The target is a TorD/DmsD family molecular chaperone from Campylobacter. Its site is a mostly helical surface of mixed hydrophobic and polar side chains, and the binder is a 122-residue nanobody (VHH). All structures and effects described here are computed predictions, and real binding may differ.

Target sequence: MVFKNNSKLQYTALKLLSSSNEDDKLIASDFTSLFLSDVDYVKTPPFASFYLDENKEIYSDNSDKIKQIFVQNNFFSFFNKEPADSLINELLFISFLIKKQDDIILQKFLKEEFFTWFNMWSFDVINKAKTHFYKALTMLMQDFFNQLNTKF

Starting nanobody: QVQLVESGGGSVQPGGSLRLSCVVSGYTSSINMIGWFRQVPGKGLEWVSGISPRGGNTYYADSVKGRFTISQDNAKNTVYLQMNSLKPEDTAMYYCAASELLVVEPEIYDYWGKGTQVTVSS

Co-folded model of the target and the binder:
Amino acid sequence: MVFKNNSKLQYTALKLLSSSNEDDKLIASDFTSLFLSDVDYVKTPPFASFYLDENKEIYSDNSDKIKQIFVQNNFFSFFNKEPADSLINELLFISFLIKKQDDIILQKFLKEEFFTWFNMWSFDVINKAKTHFYKALTMLMQDFFNQLNTKF
Amino acid sequence: QVQLVESGGGSVQPGGSLRLSCVVSGYTSSINMIGWFRQVPGKGLEWVSGISPRGGNTYYADSVKGRFTISQDNAKNTVYLQMNSLKPEDTAMYYCAASELLVVEPEIYDYWGKGTQVTVSS
């Protein structure tokens, strides 16, 4: 895999990080507001079902579909108490596919199951985060997956 | 080379409608957002709406949500902004822009059209 240097995005993310004077309390508060609050108050829940389901419900049909994809590929997540379509489980599955060099399955999963909601989630995090830390981290995630996708 | 050409601007009374078009040529797989920005003379660029060709997602600023609809026709490489219930405060030069990232910050957008004027007045 050859990664291209995206100097504009990397420069923007580094500028945000270098201007980040946020203390640990503010970073922790922003994390809670973005990802951990109750469903009515959480800004950017990291679950595909929230963005894809009409009722914004976690543990929807999408969760079951992703779980079946994991089983079909002999992938077993250590975070089995989380929905299969949570960000952590989908990232672990993507990592598993990269390690196995299953590029055909990886490309299909990214296009059909990941980018459909990751784009919505990551846009919302960048727009709603209070801290430069989470904005920059999420911009770097977008860059990584954009580069991964252009590989194919 | 990516090029963006806007059209569809004009003058309309409050409550009226306009549809802006952005024809994209030289499209590459690295583009992840086609967005609309607007600018009132002497003020900064304001992000209005965006569409992601890769995931099919649409995004709106709060000030236009429910009134504007962004869409795309991939066969024509065209992005549309349907603007309904127009208000005098929607008066601005409207720009189409493209970015590799799903963001609202104009300095991150690499490719820009020349703009099309929208005027909403009695």

Numbering is sequential along each chain and follows no antibody scheme. At the start, binder M33, W47, Y59, L102 and V104 gather around target F123. CDR2 also meets target T116, N119 and N146, while CDR3 reaches target K8, L9 and T12. Each trial makes replacements in the incumbent, the best design so far.

In trial 1, N57W+E100T is predicted to make the complex form less readily. In the incumbent, binder N57 hydrogen-bonds to the backbone of target T116 and rests against M120, while binder E100 hydrogen-bonds to target N6. The variant cannot be placed reliably, so neither replacement can be singled out, and both are dropped.

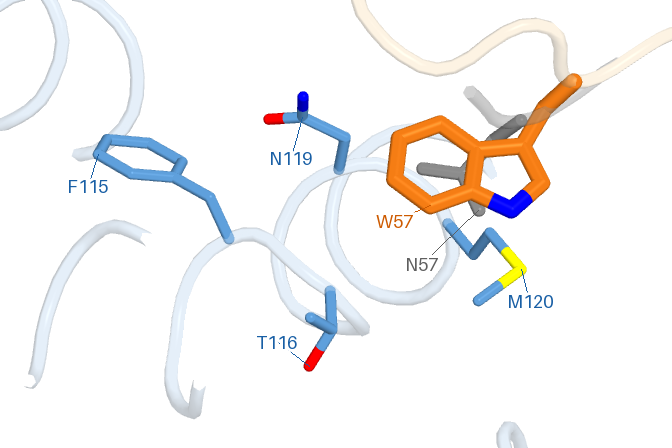
N57W near target F115, T116, N119 and M120, with the old side chain gray, the new one orange and target residues blue. Throughout, dashed lines are the polar contacts of just the one model drawn; the text goes by what most predictions agree on, which may be fewer bonds.

Trial 2 assesses L101N+L102A, whose predicted binding is weaker than the incumbent's. Binder L101 lies against target L9 and Q142, and binder L102 against target N119, F123 and Q142. No dependable structure emerges, but making one leucine polar and shortening the other plausibly removes useful hydrophobic surface. Both leucines stay.

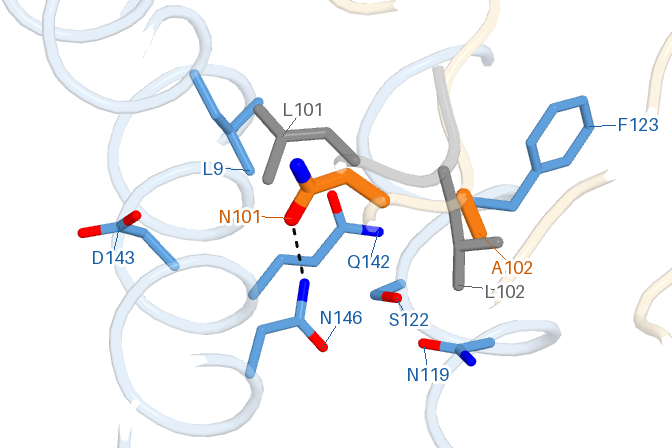
L101N+L102A with target L9, N119, F123 and Q142.

In trial 3, S30G+E105D makes the nanobody a roughly equivalent binder in the prediction. Binder S30 in CDR1 only grazes target N146 and T150. G30 gains a backbone hydrogen bond to target N146, perhaps offset by binder R54 no longer resting against that residue. Binder position 105 has no consistent contact either way. The incumbent stays.

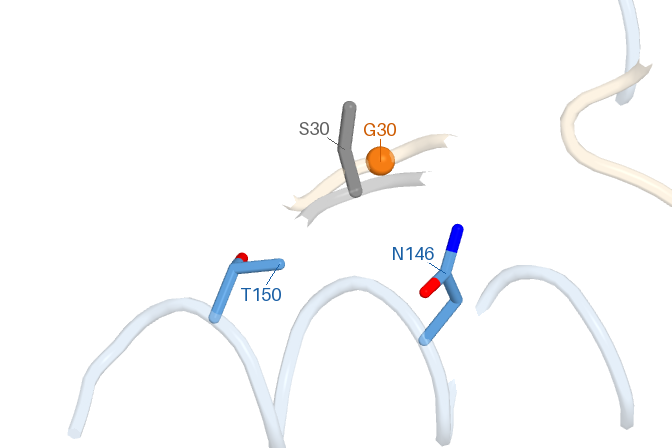
S30G beside target N146 and T150.

For trial 4, modeling suggests that S30G+R54K loosens binding. Binder R54 lies along target F115 and N146 and hydrogen-bonds to the latter, whereas the variant's placement is uncertain. Since S30G is tolerated in trial 3, the lysine is the likelier cause, though it is not tested alone. The pair is discarded.

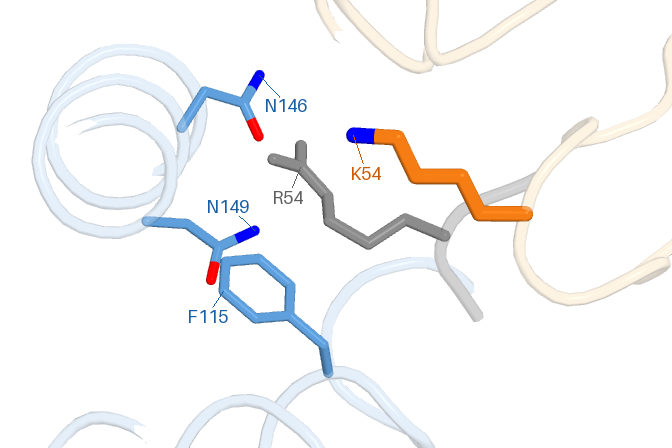
R54K near target F115, N146 and N149.

In trial 5, Y59L+L102Y produces looser predicted binding. Binder Y59 hydrogen-bonds to the backbone of target N119 and, like binder L102, touches target F123. Leucine cannot supply that bond, and tyrosine may be too bulky at 102, but there is no trustworthy structure to confirm either idea. Neither replacement is kept.

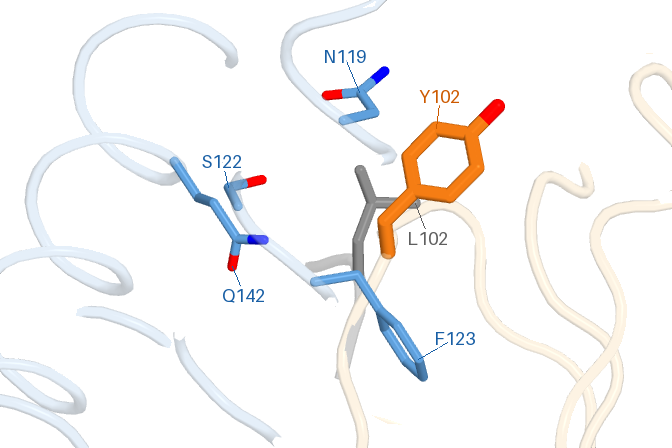
L102Y among target N119, S122, F123 and Q142.

If the binder undergoes G55P+Y59R, as in trial 6, the complex is expected to form less readily. Binder G55 only brushes target F115, T116 and N119. The variant's arrangement is unresolved, but proline may strain CDR2, and arginine removes the aromatic ring that Y59 offers target F123. The starting design remains the incumbent.

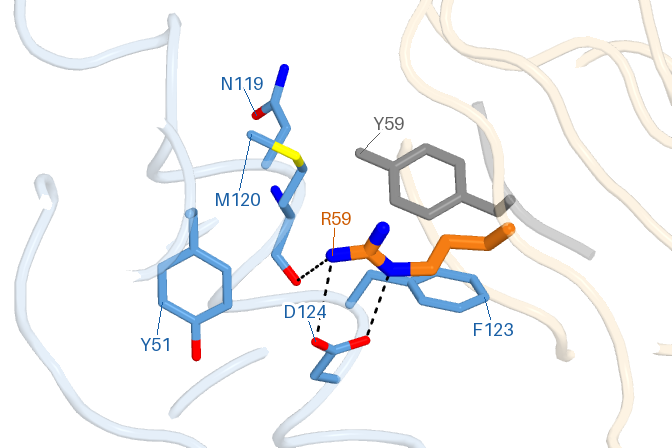
Y59R near target N119, M120, F123 and D124.

Trial 7 assesses V103L alone, and its computed binding is weaker. Binder V103 in CDR3 sits against target I126. The variant has no reliable placement, so shape is only an inferred cause: leucine is also hydrophobic but branches farther from the backbone. Valine stays.

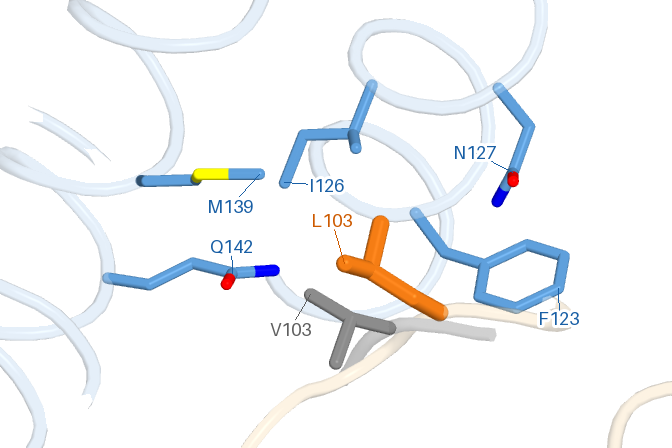
V103L with target F123, I126, N127 and M139.

In trial 8, G55Q+V104T makes the nanobody a better predicted binder. Binder Q55 leans on target F115, which glycine hardly reaches. Binder T104, shaped like valine, keeps the contact with target F123 and adds a hydrogen bond to N127. These gains apparently outweigh the loss of hydrogen bonds from binder S52 and N57 to target N119 and T116, and of binder R54's packing against target N146. The pair shares the credit and enters the incumbent.

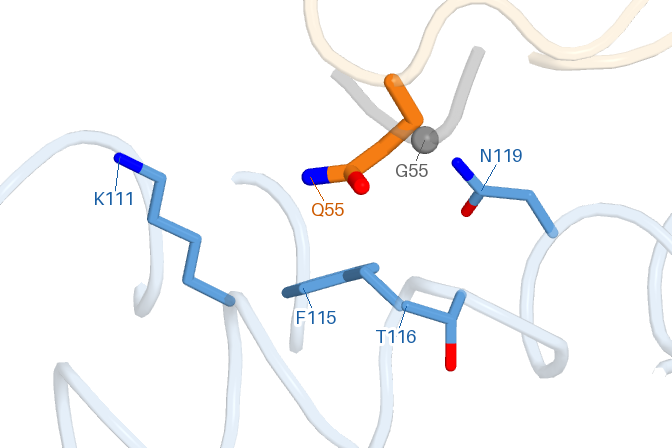
G55Q beside target K111, F115, T116 and N119.

The modeled complex in trial 9 suggests that I108F tightens binding. In the incumbent, binder I108 in CDR3 only skims target K8 and M139, whereas F108 settles against target T12 and M139. The larger ring probably fills space that isoleucine leaves open. F108 is carried forward.

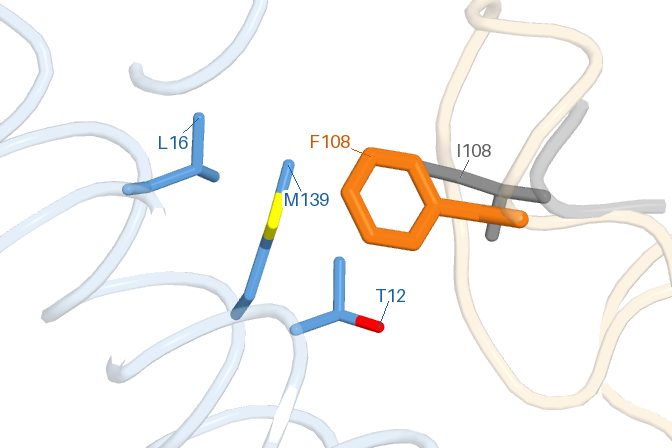
I108F with target T12, L16 and M139.

In trial 10, E100R+V103I produces tighter predicted binding. Binder E100 hydrogen-bonds to target N6 but lies near the similarly charged D143. R100 presumably relieves that repulsion, although it only lightly touches target L9 and N146. Binder I103 keeps target I126 and adds M139, and unlike leucine it retains valine's branch next to the backbone. The salt bridge from binder D110 to target K8 is lost. Both replacements are adopted, their separate contributions unknown.

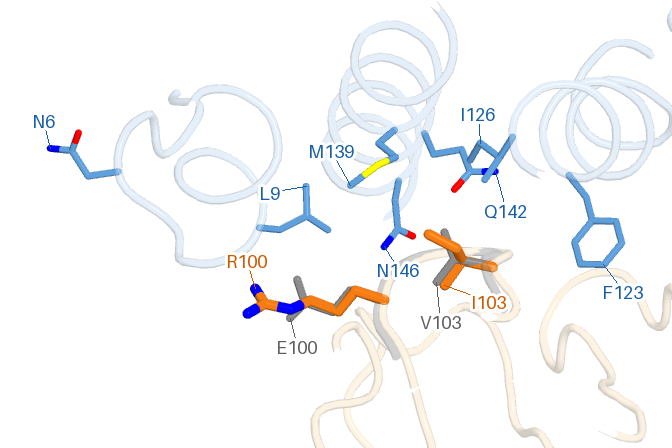
E100R+V103I with target N6, L9, I126, M139 and N146.

With N57M, in trial 11, the complex is predicted to form less readily. Binder N57 by now hydrogen-bonds to target N119, while methionine merely lies against target T116 and N119. Binder Q55 picks up a hydrogen bond to N119, apparently too little to compensate. A small polar residue seems to suit position 57, consistent with trial 1, and N57 stays.

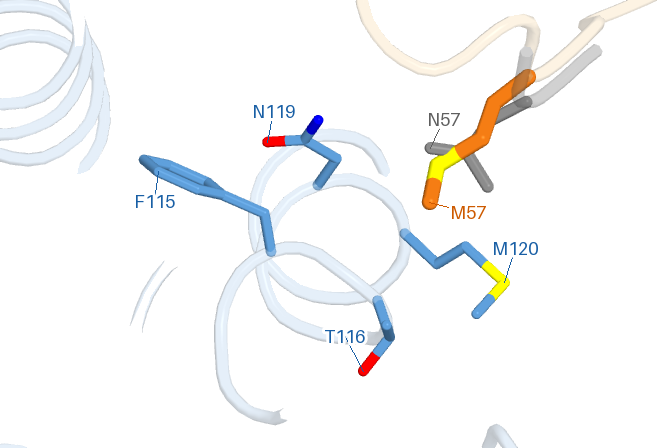
N57M near target F115, T116, N119 and M120.

Trial 12 assesses L102M+F108V, whose predicted binding is far weaker than the incumbent's. Binder M102 keeps its backbone hydrogen bond to target Q142 but no longer nestles against that residue. Binder V108 keeps target T12 and trades M139 for L9. Contacts also shift in CDR1 and CDR2, where binder Q55 leaves target F115 and binder N57 loses its bond to target N119. The altered CDR3 packing may reseat the whole nanobody, and the pair is rejected.

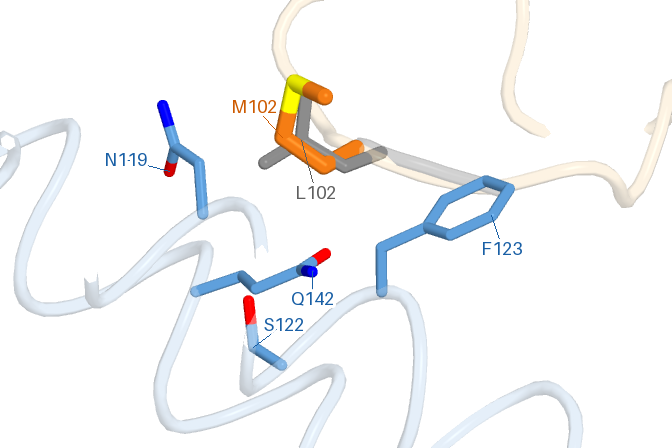
L102M among target N119, S122, F123 and Q142.

In trial 13, F108Y leaves the nanobody a roughly equivalent predicted binder. Tyrosine meets target T12 and M139 just as phenylalanine does, suggesting that the ring matters and the hydroxyl adds little. F108 stays.

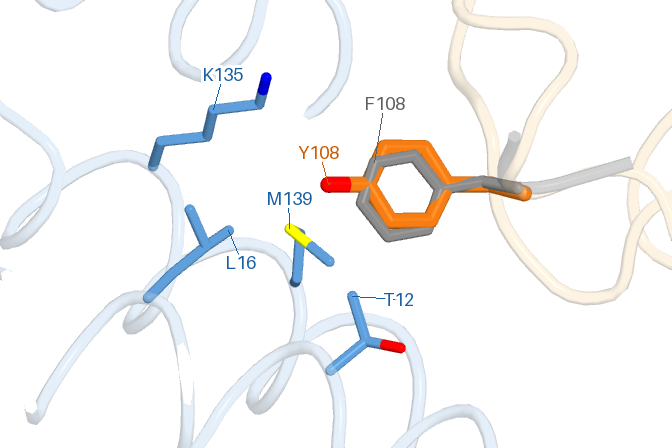
F108Y with target T12, L16, K135 and M139.

The modeled complex in trial 14 suggests that P53T+R54N tightens binding. Binder position 53 has no stable contact before or after. Binder N54 gives up arginine's contacts with target N146 and N149 and hydrogen-bonds to N119. Binder Q55 gains a hydrogen bond to the backbone of target K111 and contact with T116, and binder Y59 regains its bond to the backbone of target N119. CDR2 may sit better as a whole, through either replacement or both. The pair is adopted.

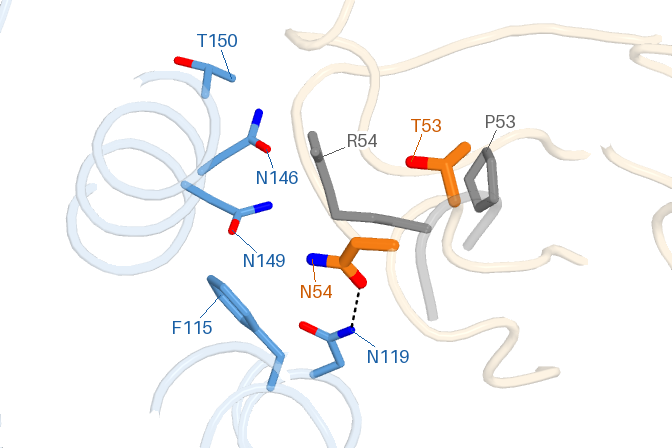
P53T+R54N near target F115, N119, N146 and N149.

In trial 15, S29L produces about equivalent predicted binding. Serine and leucine at this CDR1 position both touch target T150, and the larger side chain finds no new partner. S29 stays.

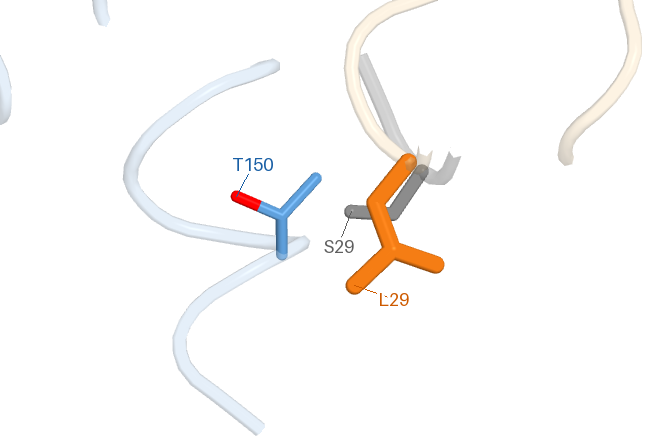
S29L beside target T150.

The best design overall comes from trial 14 and carries P53T+R54N+G55Q+E100R+V103I+V104T+I108F. It is predicted to bind far better than the start, with moderate confidence in the modeled interface.

Final nanobody: QVQLVESGGGSVQPGGSLRLSCVVSGYTSSINMIGWFRQVPGKGLEWVSGISTNQGNTYYADSVKGRFTISQDNAKNTVYLQMNSLKPEDTAMYYCAASRLLITEPEFYDYWGKGTQVTVSS

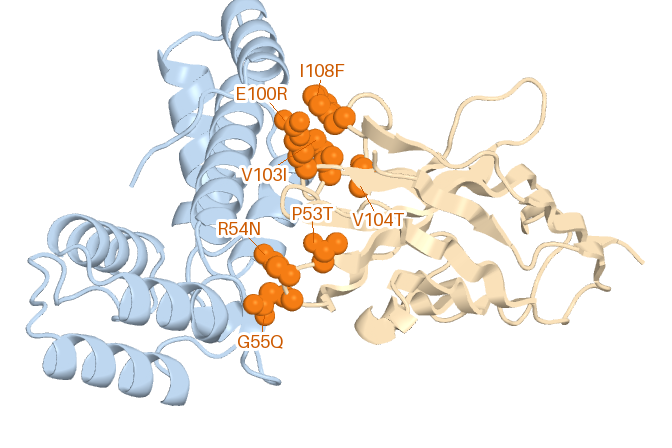
The whole final complex, with the target pale blue, the binder pale orange and side chains that differ from the start as orange spheres.

The predictions favor a binder that surrounds target F123 with M33, W47, Y59, L102 and T104, and covers target L9, T12, I126 and M139 with CDR3. That means leucine at binder 101, a beta-branched hydrophobic residue at 103 and, most directly supported, an aromatic ring at 108. In CDR2 they favor neutral amides, with binder N54 and N57 hydrogen-bonding to target N119 and binder Q55 reaching target K111, F115 and T116.

The predictions disfavor leucine at binder 103 and methionine at 57. On the less certain evidence of paired replacements, they also argue against replacing binder Y59, L101 or L102, shrinking 108, and keeping a negative charge at 100 near target D143.